# Designing a minibinder against CcmA

The target is the bacterial cell shape determination protein CcmA.

Target sequence: MWEKKKEVEEIKAFLGQGAEFIGKLIFNGSVRIDGNFQGEIHGQGSLVVGEGALIKANIDVKSIYISGDVQGNIEVKEKINIHSTGKFLGDVNAPVFIMEEGALFDGRSHMAEAIEKKVDCRSENT

Starting binder: SPQEFDITINDDPDGPSMTVEIGKNEYVMRSLEDAEKAVEKMKKNGVKSPSLYFFILYFFLKNQ

A model of the two together, with the target as the first chain:
């Protein structure tokens, strides 16, 4: 009812199931990956990782939505959302970190890297 | 390695484009026609990746 799922722009590029890529992917807009990718992913938009995807990469995107398996370092400017089938192993730096019921995360999250939270030493100074 | 692909995708106001670098070769594509020609050149250059061909062609079919 209130689930507004129109956060991701129309997917413009699609790496299908069965693909195996090694290298760099640089994009703007939204990309969906259902295959296997290893290397680096740099984008100014959203990355959607489908069920069955296996990604081993350093990832730097605006937002990421994970329903498959991701391993590596993730930096996002807006948010990471690990859906119920999603699995993430590694480190993430994100202002917003969302895990749906059933999601698996094993690693380190730097959500407290948000500048406002680090300056919240508001009353501990004595 | 010939299986390593560096892919740059742009969806700018001038239209969609993709650059694929494979080893020393670079393939710049701005249309489905460009993409079809680039895939043929990749095959002639010994690239063996049907998945890459589908990725390229699908992108331009989707964004025409």
């Amino acid at each position: 009812m209130w689930e507004k799922k129109k956060e991701v722009e129309e997917i413009k590029a699609f790496l299908g199931q069965g693909a195996e890529f090694i290298g760099k992917l640089i994009f703007n807009g939204s990309v969906r990956i259902d295959g296997n990718f290893q290397g680096e992913i740099h984008g100014q938009g959203s990355l959607v990782v489908g069920e069955g995807a296996l990604i081993k990469a350093n990832i730097d995107v605006k937002s990421i939505y994970i329903s498959g398996d991701v391993q590596g370092n993730i930096e996002v400017k807006e948010k990471i959302n690990i859906h119920s089938t999603g699995k993430f192993l590694g480190d993430v730096n994100a202002p917003v970190f969302i895990m749906e019921e059933g999601a698996l995360f094993d690693g380190r999250s730097h959500m407290a890297e948000a500048i406002e939270k680090k300056v919240d030493c508001r009353s501990e100074n004595t | 390695s010939p299986q390593e692909f560096d892919i740059t995708i742009n969806d700018d106001p001038d239209g969609p484009s993709m650059t694929v670098e494979i080893g020393k070769n670079e393939y710049v594509m701005r249309s489905l026609e460009d993409a079809e020609k680039a895939v043929e050149k990749m095959k002639k250059n010994g690239v063996k990746s049907p998945s890459l061909y589908f990725f390229i062609l699908y992108f331009f079919l989707k964004n025409q």

All structures and outcomes here are computational predictions, not measurements.

## The pairing strand and second helix

Problem: What does I9L+L57F, in the binder's first strand and second helix respectively, do to the starting design?

Solution: It is expected to help and becomes the reference, the best design so far. Leu9 keeps isoleucine's backbone hydrogen bond to target Ile26 and contact with target Phe27, while position 57 has no consistent target contact before or after. The contacts leave the gain unexplained.

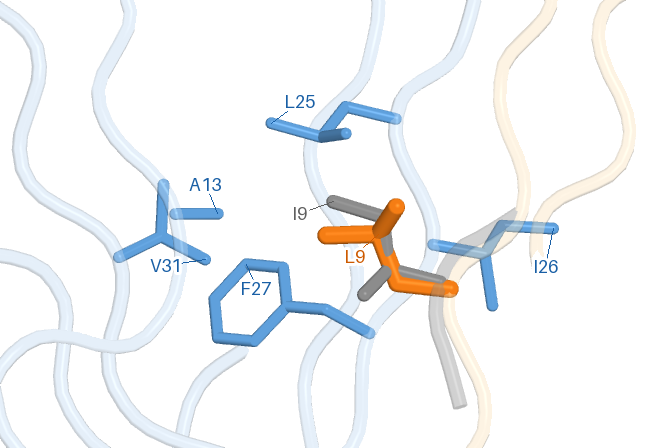
I9L near target Ile26 and Phe27, with the old side chain gray, the new orange and the target blue. The close-ups each come from a single predicted structure, whose polar contacts are dashed; the text follows the consensus of the predictions, so the two can differ.

Problem: How does P2V+F55W, in a loop and the helix, fare?

Solution: It is predicted to be strongly deleterious. Pro2 touched target Ile22, and Phe55 lay against target Ala13, Phe14 and Leu15; now no reliable complex emerges. Tryptophan may be too bulky, though neither mutation is isolated.

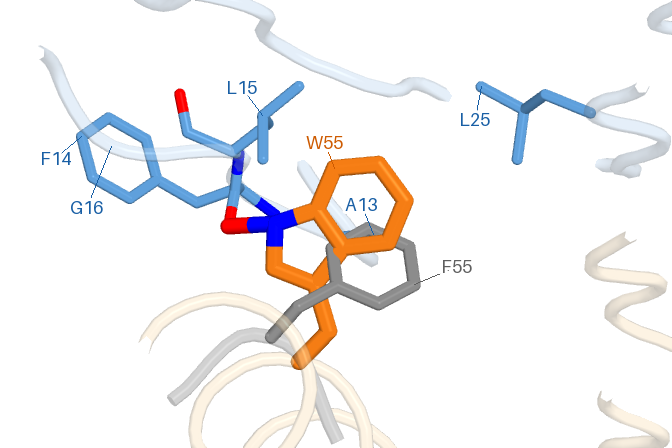
F55W beside target Ala13, Phe14 and Leu15.

Problem: What does lengthening a strand acid with D11E do?

Solution: D11E is predicted to be beneficial and joins the reference. Glu11 keeps a backbone hydrogen bond to target Asn28 and adds contact with target Lys12, perhaps reaching that positive side chain more comfortably. Binder Asn63 loses its hydrogen bond to the lysine's backbone.

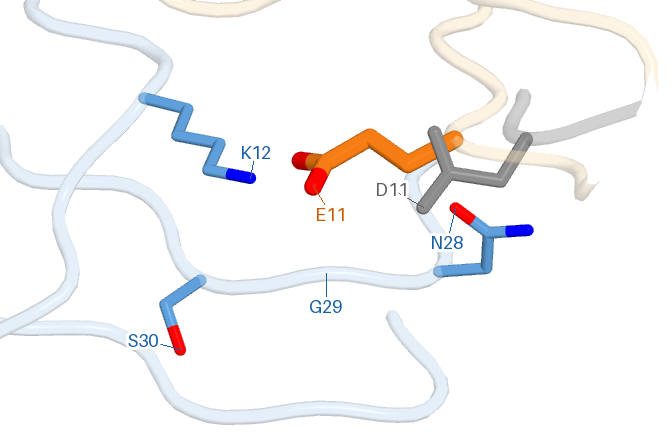
D11E near target Lys12 and Asn28.

Problem: What follows from D6E+F55Q, in strand and helix?

Solution: The pair is expected to hurt badly. Asp6 hydrogen-bonded to target Lys24's backbone, but the variant cannot be placed confidently. Polar glutamine plausibly covers the nonpolar patch beneath binder Phe55 poorly, although D6E may contribute.

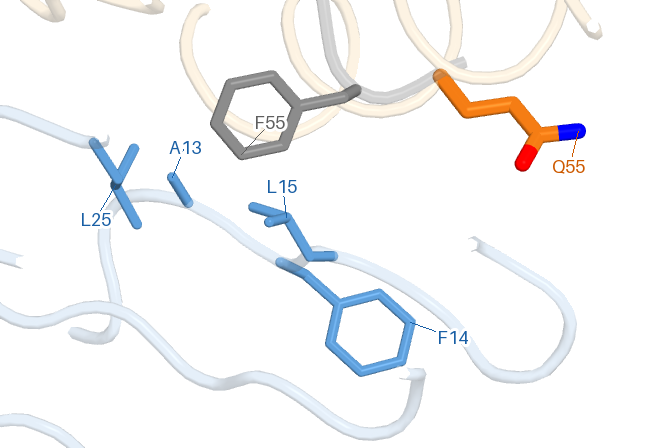
F55Q beside target Ala13, Phe14 and Leu15.

Problem: How do the strand and helix charge changes E11R+F59D compare with the reference?

Solution: They are predicted to be highly deleterious, leaving the binder's placement uncertain. Arg11 may repel target Lys12, while Asp59 puts charge where phenylalanine grazed target Lys12 and Ala13.

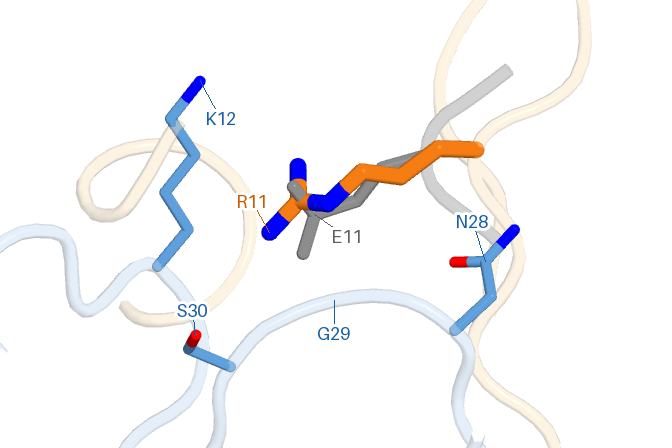
E11R, overlaid on the reference pose, near target Lys12 and Asn28.

## The ends of the strand

Problem: What is the effect of L9H+E11H?

Solution: These mutations are expected to hurt severely, and no dependable arrangement remains. Histidine may be too polar to replace leucine against target Phe27, and it lacks glutamate's negative charge beside target Lys12.

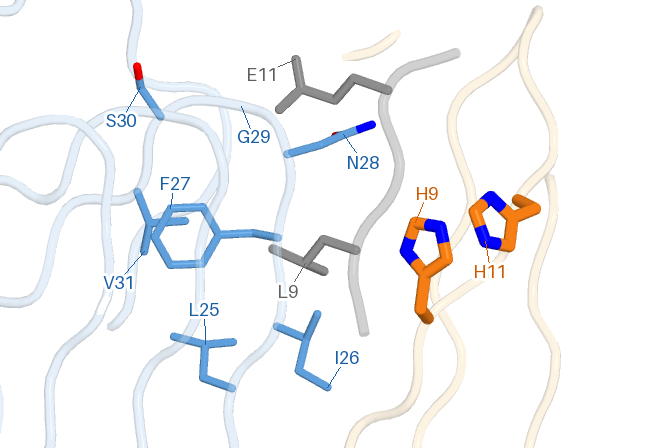
L9H+E11H, overlaid on the reference pose, near target Phe27 and Asn28.

Problem: What happens when L9I+E11D restores two starting residues?

Solution: The reversal is predicted to be deleterious. Ile9 keeps leucine's contacts. Asp11 forms a salt bridge with target Lys12 but loses the hydrogen bond to target Asn28, and binder Lys62 leaves that lysine. A salt bridge evidently guarantees no gain.

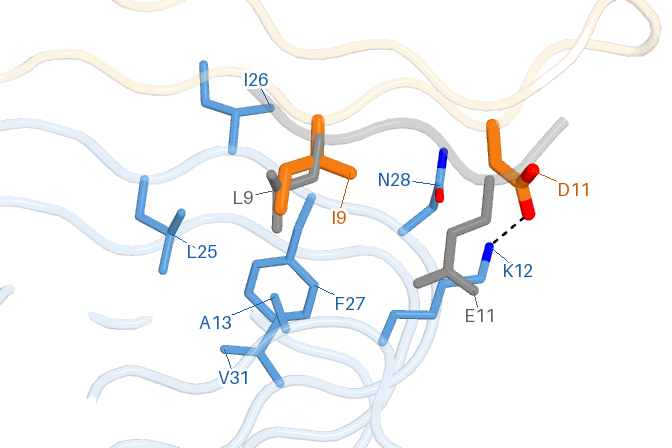
L9I+E11D among target Lys12, Phe27 and Asn28.

Problem: How does N10L+N63W, in the strand and at the helix's end, perform?

Solution: It is predicted to be neutral, so the reference stays. Position 10 still brushes target Asn28 and position 63 still meets target Lys12. Binder Leu9 gains a backbone hydrogen bond to target Asn28, without evident benefit.

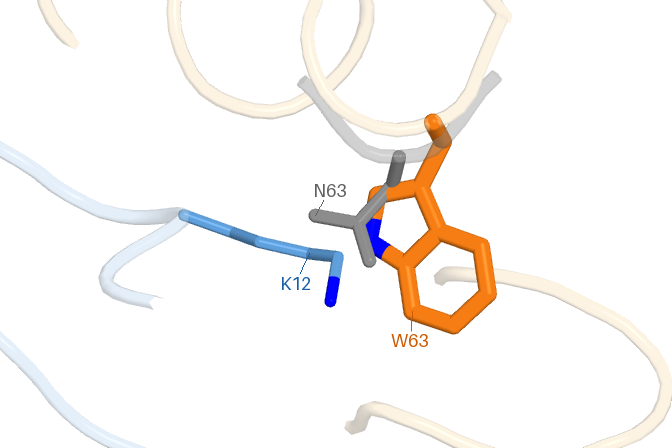
N63W beside target Lys12.

Problem: And N10I alone?

Solution: Little change is expected, and it is not kept. Ile10 rests more fully against target Asn28, and Leu9 gains the same backbone bond. This side chain seems to matter little.

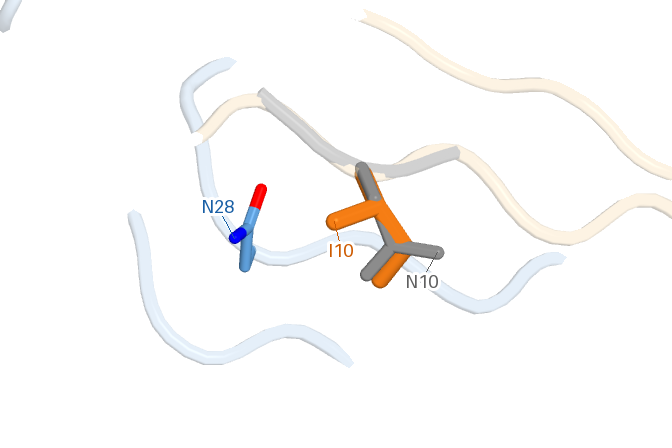
N10I beside target Asn28.

Problem: What does E4N+L9V do, toward opposite ends of the strand?

Solution: This trial is predicted to be neutral and is set aside. Asn4 skims target Gly23 as well as Ile22. Val9 keeps target Ile26 and Phe27 and adds backbone bonding to Asn28, suggesting that a smaller aliphatic residue also fits.

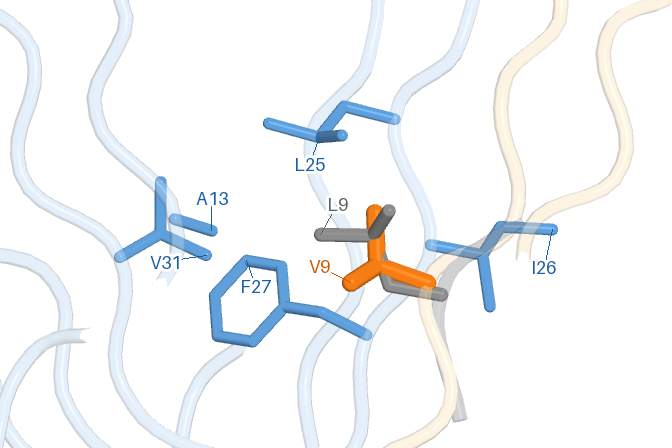
L9V near target Ile26 and Phe27.

## Strand alignment and the helix face

Problem: What results from F5N+F54W, in strand and helix?

Solution: A strongly deleterious effect is predicted, with no trustworthy placement. Phe5 paired with the backbone of target Ile22 and Lys24, and Phe54 met target Phe14. Asparagine may weaken the strand, or tryptophan may crowd the helix face.

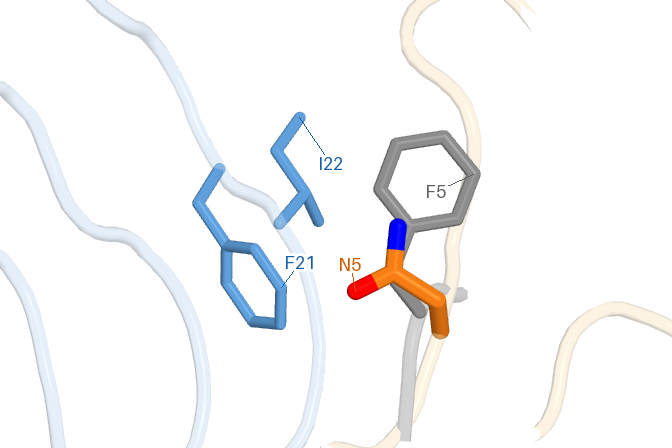
F5N near target Phe21 and Ile22.

Problem: What if E11L+D12N removes two neighboring strand acids?

Solution: It is expected to hurt. Leu11 leaves target Lys12 for Leu25 and Phe27, and position 12 loses its hydrogen bond to target Asn28. Binder Ile7 now pairs with target Ile22, suggesting that the strand slides to bury the new leucine.

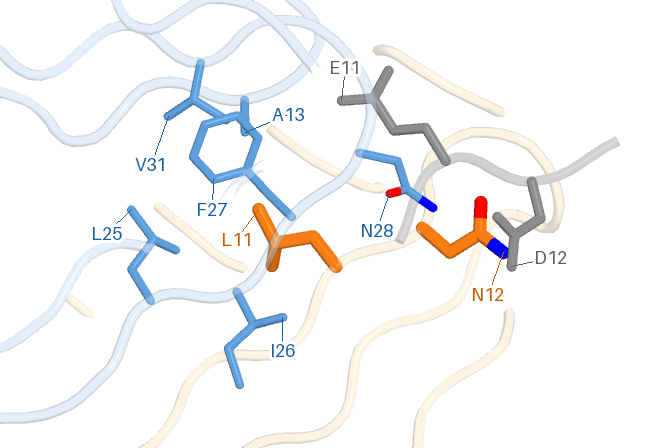
E11L+D12N near target Leu25, Phe27 and Asn28, with the old binder overlaid on the new pose.

Problem: How does E11Y+S51Y, adding tyrosines to strand and helix, fare?

Solution: It is predicted to be very deleterious. Tyr11 gives up target Lys12 and the Asn28 hydrogen bond, only grazing target Asn28 and Gly29. Tyr51 touches target Gly18 in addition to Ala19. Either the lost interactions or the added bulk could be responsible.

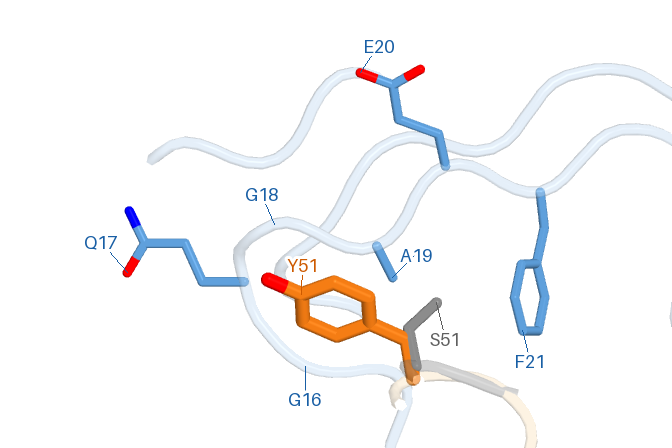
S51Y beside target Gly18 and Ala19.

## The middle of the strand

Problem: What does P2V+I7D do, in loop and strand?

Solution: It is expected to hurt greatly. The binder shifts to another pose, with neither position steadily touching the target. Ile7 had nestled against target Phe21 and Leu25 while pairing with target Lys24 and Ile26. Burying aspartate there is probably costly, though P2V, present in an earlier large loss, may share the blame.

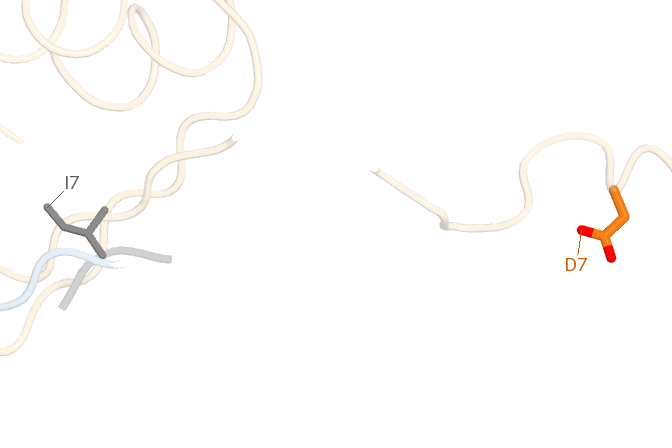
I7D, with the old binder overlaid on the new pose and no target residue close enough to draw.

Problem: How do the larger strand residues of D6Y+T8M perform?

Solution: They are predicted to be deleterious. Met8 keeps threonine's contact with target Ile26. Tyr6 still touches target Lys24 but loses the hydrogen bond to its backbone and the complementary charge, which may explain the decline.

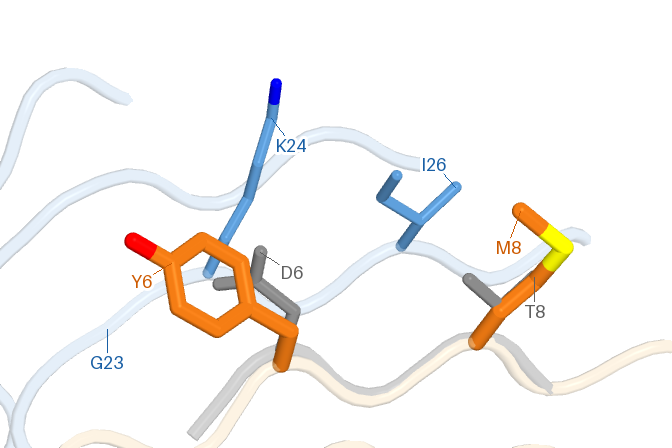
D6Y+T8M beside target Lys24 and Ile26.

Problem: What happens when F5L+F54H replaces phenylalanines in strand and helix?

Solution: The pair is expected to help and joins the reference. Leu5 preserves the backbone pairing and gains contact with target Phe21, while His54 stays against target Phe14. Binder Gln3 now pairs with target Glu20 and touches Phe21. Leucine may seat the strand better, but the mutations' contributions cannot be separated.

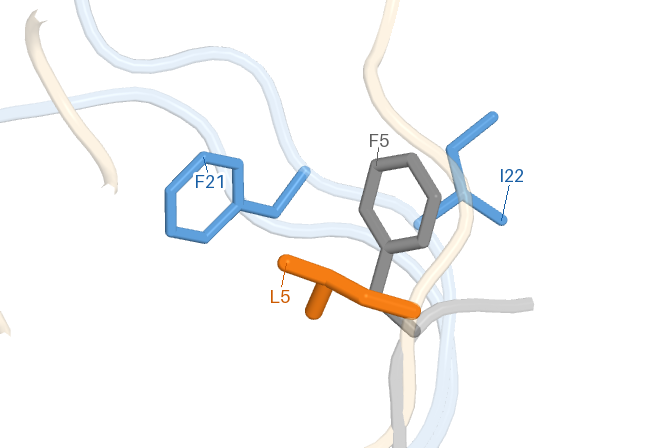
F5L near target Phe21 and Ile22.

## The whole interface

The best design carries F5L+I9L+D11E+F54H+L57F, together predicted to be strongly beneficial relative to the start, with a confidently modelled interface.

Final binder: SPQELDITLNEDPDGPSMTVEIGKNEYVMRSLEDAEKAVEKMKKNGVKSPSLYHFIFYFFLKNQ

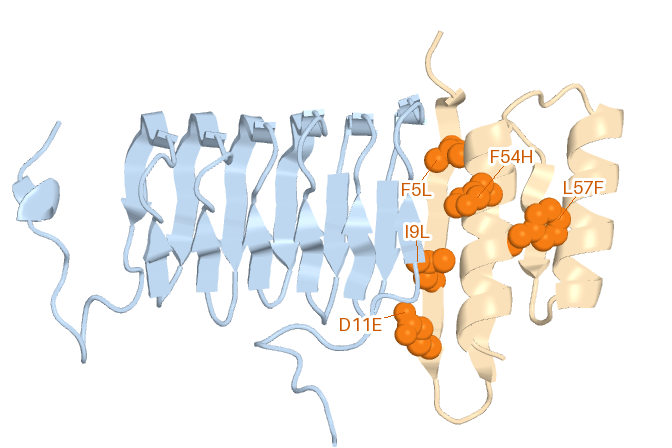
The final complex, with the target pale blue, the binder pale orange and mutated side chains as orange spheres.

The predictions favor a binder strand whose backbone pairs along target Glu20 to Ile26, with aliphatic residues at binder positions 5, 7 and 9 against target Phe21, Leu25 and Phe27. They also favor aspartate at binder position 6, beside target Lys24, and glutamate at 11, beside target Lys12; D11E is the only gain isolated to one mutation. On the helix, the favored design keeps Phe55 and Tyr58 over target Ala13 and Phe14, with Phe59 alongside, histidine at 54 and a small serine at 51. Binder positions 4, 10 and 63 appear tolerant.

Judging from paired mutations, the predictions disfavor polar or charged replacements at binder positions 5, 7, 9, 55 and 59, larger rings at 51, 54 and 55, and losing the acid at 11.